# Shaping a minibinder against a DUF2442 protein

How can a small helical protein cover a surface where greasy and charged side chains lie side by side? Burying hydrocarbon is favorable, but burying a charge is costly unless a polar partner replaces the lost water. The target here, a DUF2442 domain-containing protein from Sutterellaceae, presents such a mixture on its strands and neighboring loops.

Target sequence: MTNAIHFQRVTIHLKNGTNLGIDLQAEDPHKPDPQIAAFQNVLADPESQEKVFTFQGIRGVSWVRIKEVVAFDAVPLIFTPAEKEPAQTAQTK

Starting binder, 84 residues: SREEVEREFERVMRRIERAESEEELERVKREARRVAYKLARQGERKKAVSVALAIIYREEELIGEPYSPDEFLAKLEAFFNARQ

Predicted structure:
């Protein structure tokens, strides 16, 4: 029904003060991308601190070494393009 | 024509990828908005949004930092609501 696009923007804050931005597209706004839970689990695992975690996102593949992460947030965003379609207007009237 | 809009789309996407400064990208934005509106009028909403995303991602690459979630959404909305 809607033309809304659902994103989850993950921002990863690193020890060196820089940030990584990763966009995940969700088909169901009520189901966060499972990569978020996987990332959280690896961050909490003391045996994974030397490992690299890889995200598959909208802009491509991004990776981060777990021990370099200070914090992250994942914010759901909804975008509906504002547009007027002459053909759609003609069809719906 | 639809064929002409497709060529414009491919050209503007290449211009976005090739932009190496914020000044150059600002000039590409005008063409990018025109192309995105043409795509939207043809019902190609996903392609229209992809043009806006390409601009935003290139901006992030050039400044070297991601926009916050609020800034990202505001940029996406402004792309389609900007006056020409």
């Amino acid at each position: 029904m809607t033309n809304a696009i659902h994103f989850q923007r993950v921002t990863i804050h690193l020890k060196n003060g820089t940030n990584l931005g990763i966009d995940l597209q969700a088909e169901d706004p009520h189901k966060p991308d499972p990569q978020i839970a996987a990332f959280q689990n690896v961050l909490a695992d003391p045996e994974s601190q030397e490992k690299v975690f890889t995200f598959q996102g909208i802009r491509g593949v991004s990776w981060v070494r777990i021990k370099e992460v200070v914090a992250f947030d994942a914010v759901p965003l909804i975008f509906t393009p504002a547009e007027k379609e002459p053909a759609q207007t003609a069809q719906t009237k | 024509s639809r064929e002409e809009v497709e060529r414009e789309f491919e050209r503007v996407m290449r211009r976005i990828e090739r932009a190496e400064s914020e000044e150059e990208l600002e000039r590409v934005k005008r063409e990018a908005r025109r192309v995105a509106y043409k795509l939207a009028r043809q019902g190609e909403r996903k392609k229209a949004v992809s043009v806006a995303l390409a601009i935003i991602y290139r901006e992030e690459e050039l400044i070297g930092e991601p926009y916050s979630p609020d800034e990202f959404l505001a940029k996406l909305e402004a792309f389609f609501n900007a006056r020409q």

Every structure here is modelled, and every verdict on binding is a prediction drawn from the model, not a measurement. Each mutant is made from the running best, initially the starting binder, and compared with it. All mutations are in the binder, and target residues are marked as such.

## Helices 3 and 4 and their connecting loop

Problem: What follows from changing tyrosine 57 to methionine in helix 3, with proline 66 to serine and tyrosine 67 to aspartate in the loop?

Solution: The mutant is predicted to bind far worse. Tyr57 normally hydrogen-bonds to target Asp23, which methionine cannot do in the same way, and Pro66 rests on target Asn19, Leu20 and Gly21. Either loss could matter, but the mutant cannot be placed reliably.

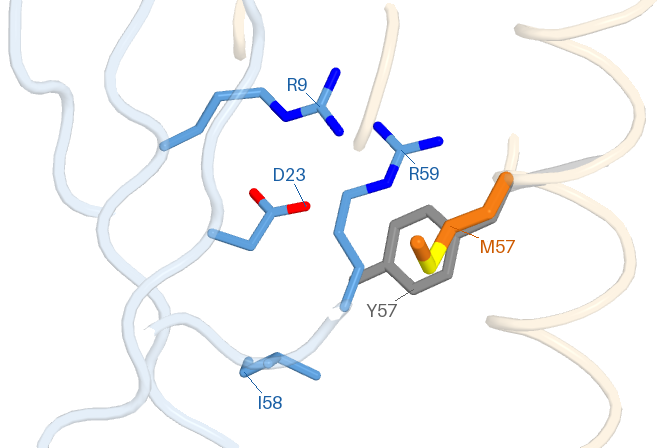
Tyrosine 57 to methionine, overlaid on the earlier pose, with the old side chain gray, the new one orange, and target Arg9, Asp23, Ile58 and Arg59 blue. Each close-up shows one of several predicted models, with close polar atoms joined by dashes; some don't hold up in repeat predictions, and the text doesn't count them.

Problem: How about glutamate 60 to arginine in helix 3, with leucine 73 to alanine and phenylalanine 80 to leucine in helix 4?

Solution: The modelled interface deteriorates sharply, leaving no dependable arrangement. Glu60 forms salt bridges with target Arg9 and Arg59, so arginine probably brings repulsion. The other mutations shrink side chains that cover target Phe79.

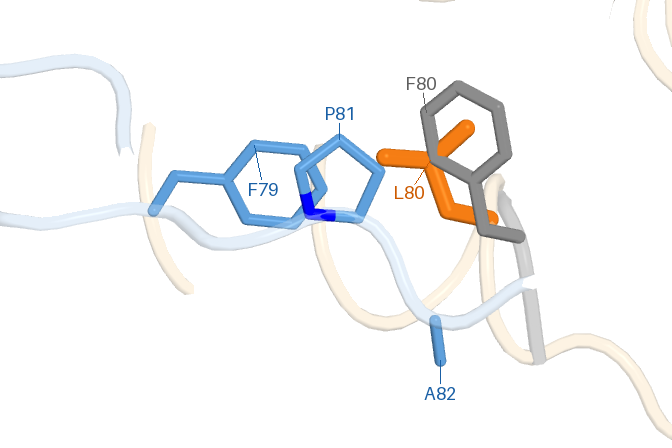
Phenylalanine 80 to leucine, overlaid on the earlier pose beside target Phe79, Pro81 and Ala82.

Problem: What do tyrosine 57 to lysine, proline 66 to phenylalanine and phenylalanine 72 to isoleucine do together?

Solution: They are predicted to weaken binding, and the new contacts are uncertain. Lysine would put a positive charge near target Arg59, while isoleucine removes the helix 4 ring that lies against target Arg9, Asp23 and Leu77. The start remains the running best.

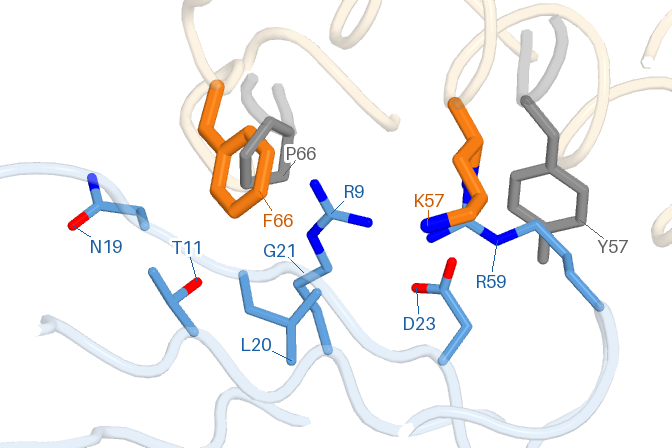
Proline 66 to phenylalanine and tyrosine 57 to lysine, near target Asn19, Gly21, Asp23 and Arg59.

Problem: What about tyrosine 37 to arginine and alanine 40 to leucine in helix 2, plus phenylalanine 80 to isoleucine?

Solution: The modelled interface improves greatly, and all three mutations enter the running best. The binder shifts: Ile80 reaches target Pro81 as well as Phe79, Leu40 grazes target Ala82, Glu65 hydrogen-bonds to target Asn19, and Asn81 meets target Phe79. Arg37, like the tyrosine, has no lasting contact. The gain may come from this reseating, and no single mutation can take the credit.

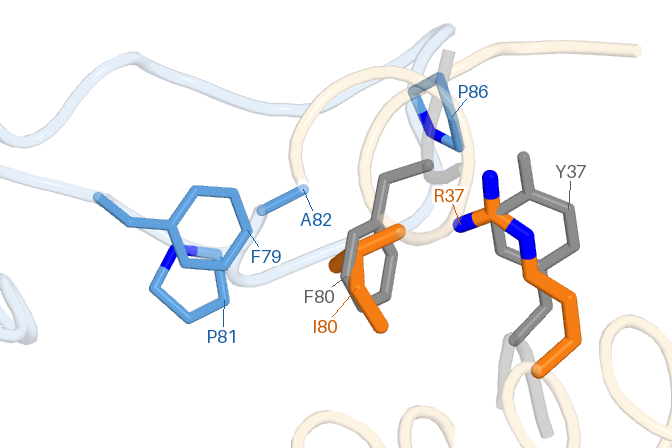
Phenylalanine 80 to isoleucine and tyrosine 37 to arginine, with target Phe79, Pro81, Ala82 and Pro86.

Problem: How does the binder fare with glutamate 61 to lysine, tyrosine 67 to glutamate and leucine 76 to isoleucine?

Solution: It is predicted to bind much worse, with no trustworthy placement. Leu76 fits against target Phe7 and Phe79, where a differently branched isoleucine may sit poorly. Glu61 only brushes target Arg59, though lysine could repel it. Tyr67's link to target Arg9 is a backbone hydrogen bond, which says little about side-chain preference.

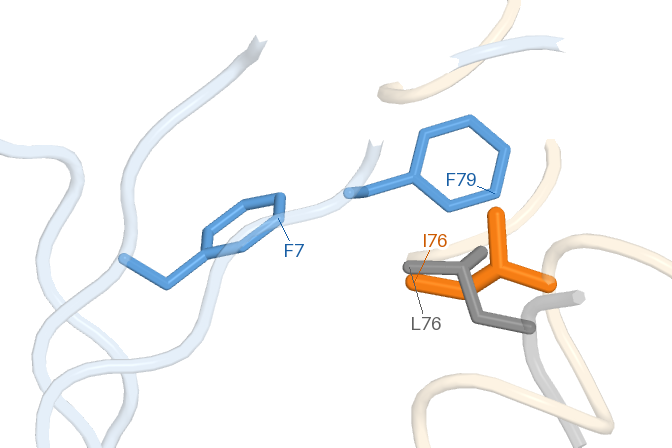
Leucine 76 to isoleucine, beside target Phe7 and Phe79.

Problem: What comes of arginine 45 to threonine, tyrosine 57 to arginine and proline 66 to glycine?

Solution: Predicted binding weakens greatly. The binder shifts, and position 45 in helix 3 trades target Asn3 for Pro81. Arg57 loses the hydrogen bond to target Asp23 and sits near the like-charged target Arg59, whose salt bridge with Glu60 disappears. Gly66 lets go of target Asn19 and Gly21. Repulsion and a looser loop are plausible causes.

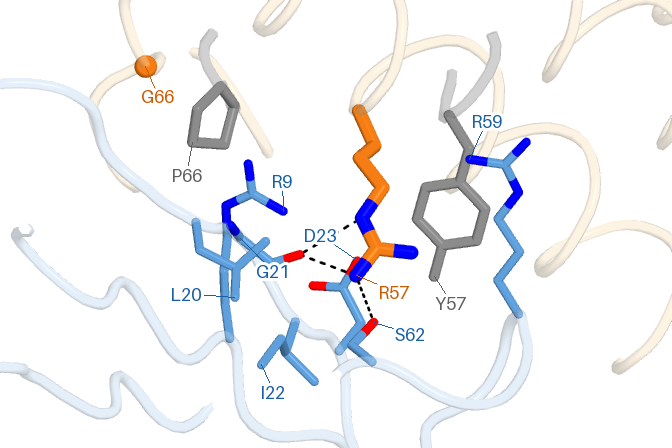
Tyrosine 57 to arginine and proline 66 to glycine, near target Gly21, Asp23 and Arg59.

Problem: What if serine 50 to phenylalanine, in helix 3, is paired with isoleucine 80 to phenylalanine?

Solution: This mutant is predicted to bind worse. Phe50 reaches target Ile58, which serine does not, and Phe80 still covers target Phe79 and Pro81. However, Asn81 loses its hold on target Phe79 and Thr80, and Glu65 no longer nestles against target Asn19. These losses may outweigh the added hydrophobic contact.

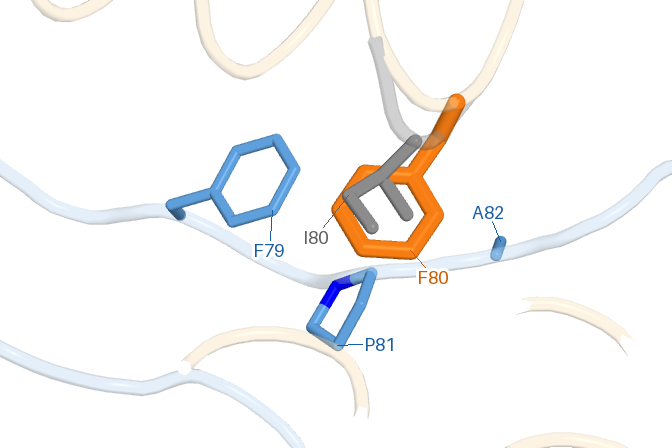
Isoleucine 80 to phenylalanine, with target Phe79, Pro81 and Ala82.

Problem: What is the effect of tyrosine 57 to phenylalanine, glutamate 61 to leucine and proline 69 to threonine?

Solution: The modelled interface deteriorates severely, and its geometry becomes uncertain. Phenylalanine keeps the ring but lacks the hydroxyl for bonding to target Asp23. That is only one candidate cause, since the mutant also drops a negative charge near target Arg59 and replaces the proline lying on target Val75 and Leu77.

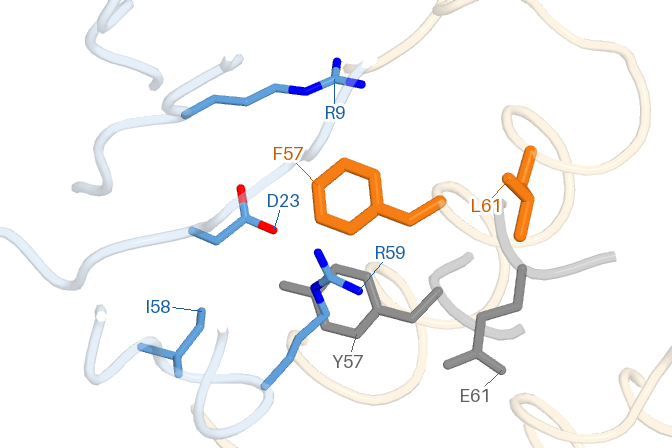
Tyrosine 57 to phenylalanine and glutamate 61 to leucine, with target Arg9, Asp23, Ile58 and Arg59.

Problem: Where do valine 49 to threonine, proline 66 to leucine and tyrosine 67 to methionine lead?

Solution: The mutant is predicted to bind far worse and has no well-defined position. Threonine would bring a hydroxyl to Val49's greasy contact with target Ile5. Leucine lacks the ring that may hold the loop in shape against target Asn19 and Gly21.

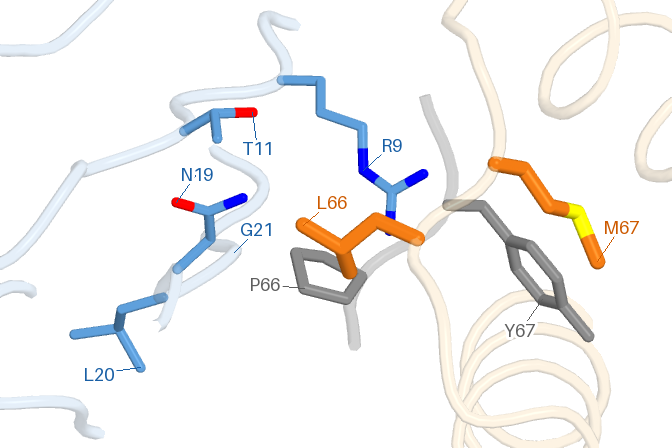
Proline 66 to leucine and tyrosine 67 to methionine, near target Arg9, Asn19, Leu20 and Gly21.

## Around the target's Phe7 and Phe79

Problem: What happens with tyrosine 57 to arginine, leucine 73 to phenylalanine and asparagine 81 to leucine?

Solution: These mutations are predicted to weaken binding greatly, and no reliable complex emerges. Asn81, in helix 4, hydrogen-bonds to the backbone of target Thr80 and Ala82, which a leucine side chain cannot do. Arginine again threatens repulsion from target Arg59, and Phe73 may crowd target Phe79.

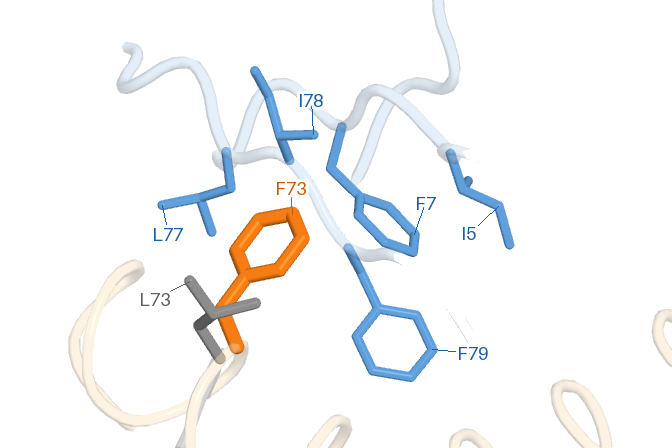
Leucine 73 to phenylalanine, overlaid on the earlier pose near target Phe7, Leu77 and Phe79.

Problem: How do arginine 45 to histidine, phenylalanine 72 to leucine and isoleucine 80 to phenylalanine fare?

Solution: The mutant is predicted to bind better and becomes the running best. His45 keeps target Asn3 and adds Pro81. Leu72 exchanges target Asp23 for Phe7, plausibly a better neighbor for hydrocarbon, while Phe80 retains isoleucine's partners. Elsewhere, Leu40 settles onto target Pro81 and Ala82, and Arg41 gains a salt bridge with target Glu83, although Asn81 loses contacts. The three contributions cannot be separated.

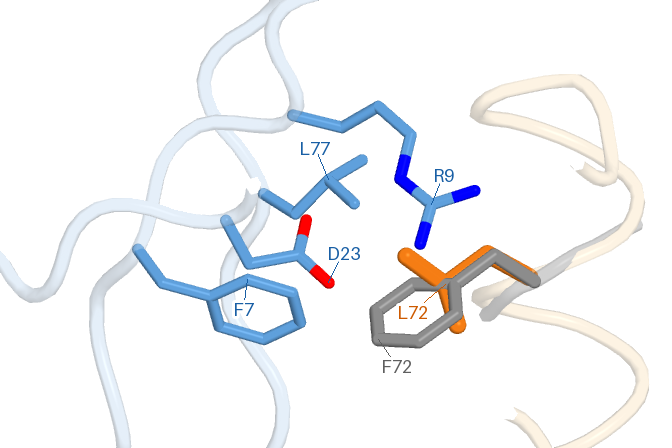
Phenylalanine 72 to leucine, among target Phe7, Arg9, Asp23 and Leu77.

Problem: What results from tyrosine 67 to tryptophan together with leucine 73 to tryptophan?

Solution: The modelled interface deteriorates badly, with the binder's position left in doubt. Tryptophan may be too bulky where Leu73 meets target Phe79, or it may disturb the loop's backbone hydrogen bond to target Arg9.

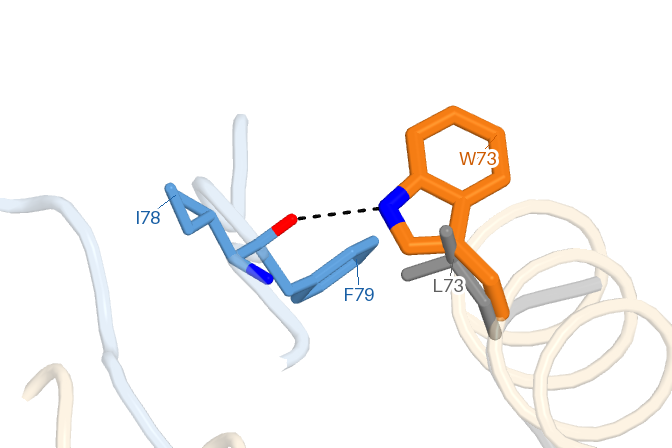
Leucine 73 to tryptophan, beside target Ile78 and Phe79.

## The target's arginines and neighboring strands

Problem: What about glutamate 60 to valine, glutamate 61 to arginine and glutamate 65 to aspartate?

Solution: Binding is predicted to be much worse, and the new contacts cannot be trusted. Valine cannot form Glu60's salt bridges with target Arg9 and Arg59, and Arg61 adds positive charge nearby. In the loop, the shorter Asp65 may fall short of target Asn19.

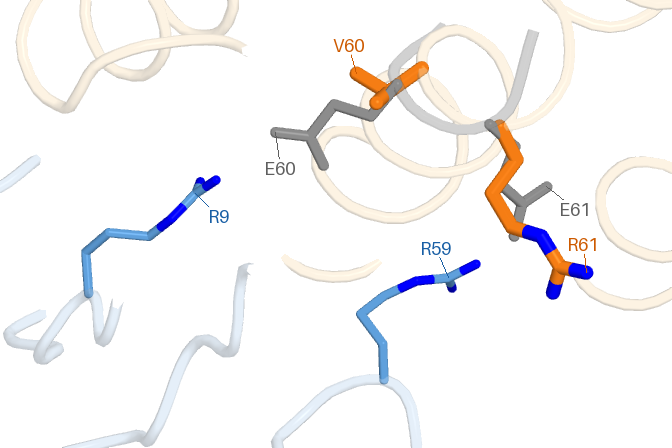
Glutamate 60 to valine and glutamate 61 to arginine, with target Arg9 and Arg59.

Problem: How does the interface respond to leucine 40 to serine and leucine 72 to histidine?

Solution: It deteriorates steeply in the model, which offers no convincing placement. Leu40 lies along target Pro81, Ala82 and Glu83, and Leu72 against target Phe7, Arg9 and Leu77. More polar replacements probably sacrifice hydrophobic packing at one or both sites.

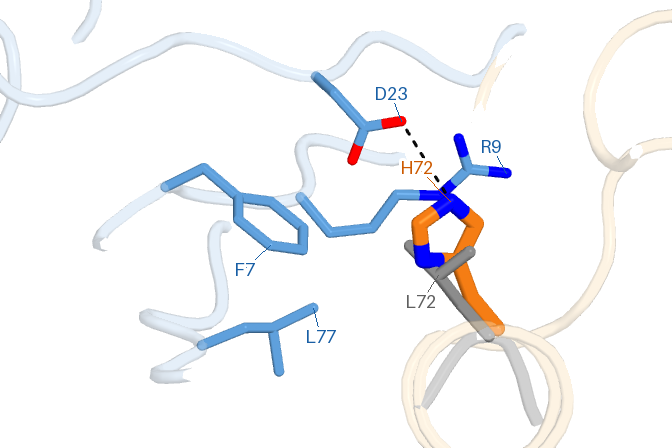
Leucine 72 to histidine, among target Phe7, Arg9, Asp23 and Leu77.

Problem: What follows from tyrosine 67 to glutamine, leucine 73 to valine and leucine 76 to aspartate?

Solution: The mutant is predicted to bind far worse. It sits differently, and none of the new residues holds a steady contact, whereas their predecessors engage target Arg9, Phe7 and Phe79. Burying aspartate against those two rings would probably be especially costly.

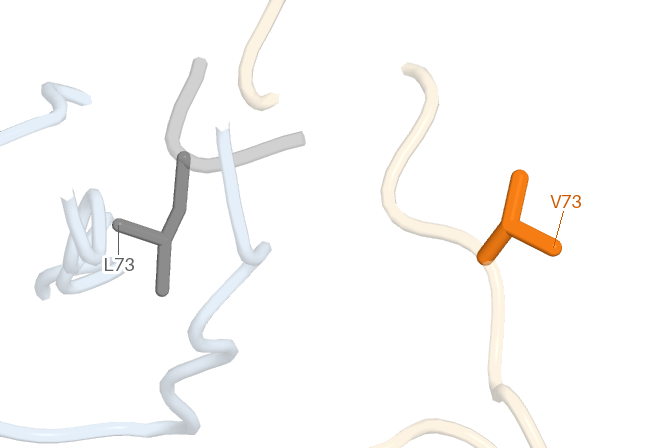
Leucine 73 to valine, with the old binder overlaid on the new pose and no target residue near enough to draw.

## Helix 3 and the target's Ile58

Problem: What do leucine 53 to isoleucine, proline 69 to tyrosine and glutamate 77 to methionine bring?

Solution: Predicted binding falls a long way, and the bound arrangement is unclear. Leu53 only skims target Ile58, and Glu77 leans on target Phe79. The biggest change in shape, tyrosine where Pro69 meets target Val75 and Leu77, is a reasonable but unproven suspect.

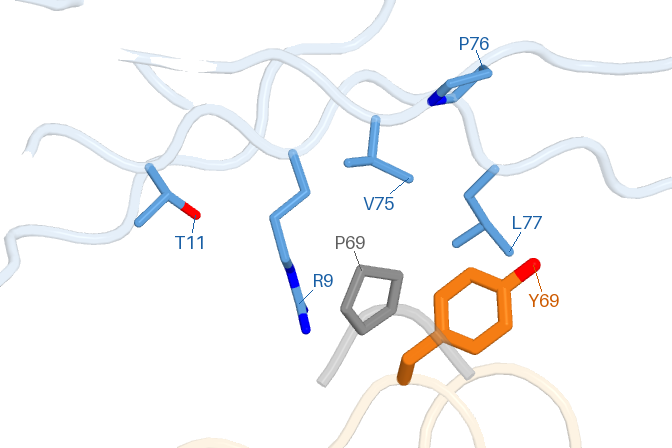
Proline 69 to tyrosine, near target Arg9, Val75 and Leu77.

Problem: What if valine 49 to leucine accompanies glutamate 65 to isoleucine?

Solution: The modelled interface deteriorates greatly. Leu49 keeps target Ile5 but loses Phe79 and Pro81, and Ile65 forfeits the hydrogen bond to target Asn19. Helix 3 gains other contacts, but they apparently cannot compensate, particularly as target Arg59 loses its salt bridge with Glu60 and its backbone hydrogen bond with Tyr57.

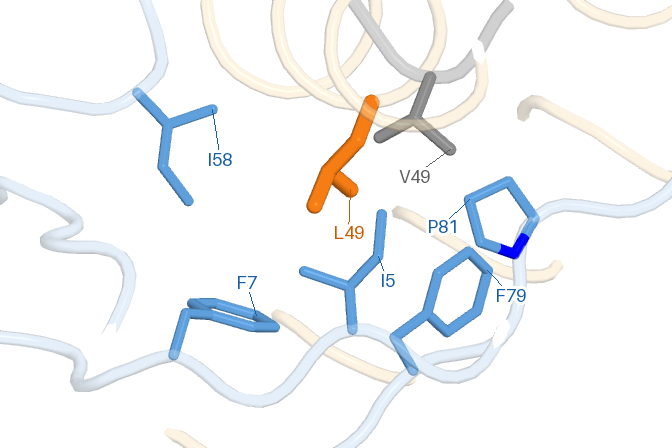
Valine 49 to leucine, with target Ile5, Phe7, Ile58, Phe79 and Pro81.

Problem: What is the result of phenylalanine 9 to arginine, in helix 1, with serine 50 to phenylalanine?

Solution: The pair is predicted to strengthen binding, and both mutations are kept. Phe50, Leu53 and Tyr57 now gather around target Ile58, and Lys46 hydrogen-bonds to target Gln25. Binder position 9 has no steady contact before or after. The hydrophobic cluster is a plausible explanation, but Phe50 also appears in an earlier mutant that fares worse, so any benefit seems to depend on the surrounding sequence.

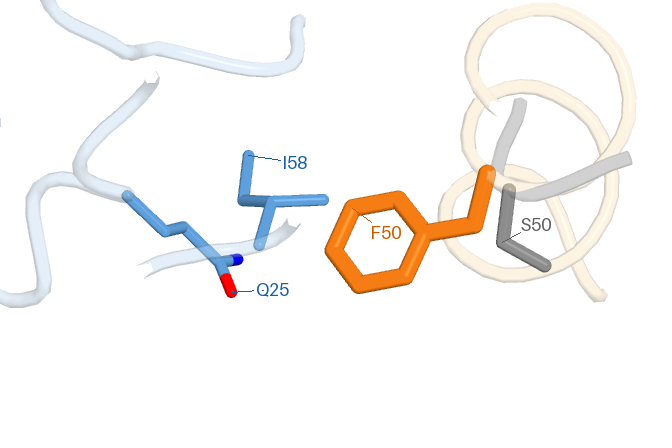
Serine 50 to phenylalanine, beside target Gln25 and Ile58.

## The whole interface

This last mutant ranks best overall and is predicted to bind far better than the start. It carries Arg9, Arg37, Leu40, His45, Phe50 and Leu72, with position 80 back at phenylalanine.

Final binder: SREEVERERERVMRRIERAESEEELERVKREARRVARKLLRQGEHKKAVFVALAIIYREEELIGEPYSPDELLAKLEAFFNARQ

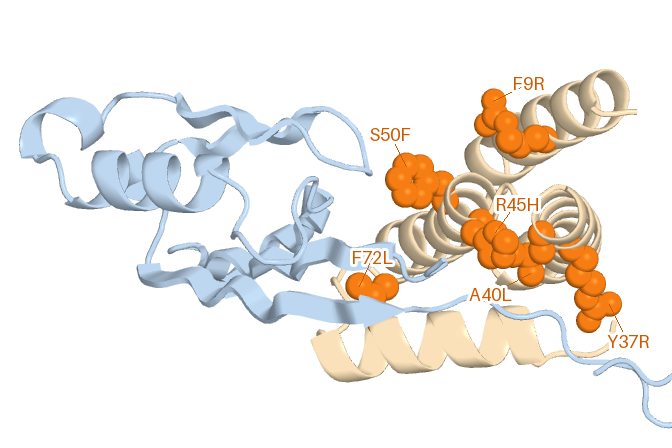
The final complex, with the target pale blue, the binder pale orange and side chains that differ from the start as orange spheres.

The predictions favor a polar center with hydrophobic surroundings. At the center, Tyr57 offers a hydroxyl to target Asp23, and acidic Glu60 pairs with target Arg9 and Arg59. Leucines at 72, 73 and 76, together with Phe80, cover target Phe7 and Phe79. Compact Val49 meets target Ile5, aromatic Phe50 meets target Ile58, and Leu40 and His45 flank target Pro81. Prolines at 66 and 69 lie against the target's strands, on either side of Tyr67 and its backbone hydrogen bond.

The predictions disfavor positive charge at binder positions 57, 60 and 61, polar replacements for the interface leucines, large rings at 73, and loss of Tyr57, Tyr67 or either proline. Because every mutant combines mutations, these preferences are inferences about each position.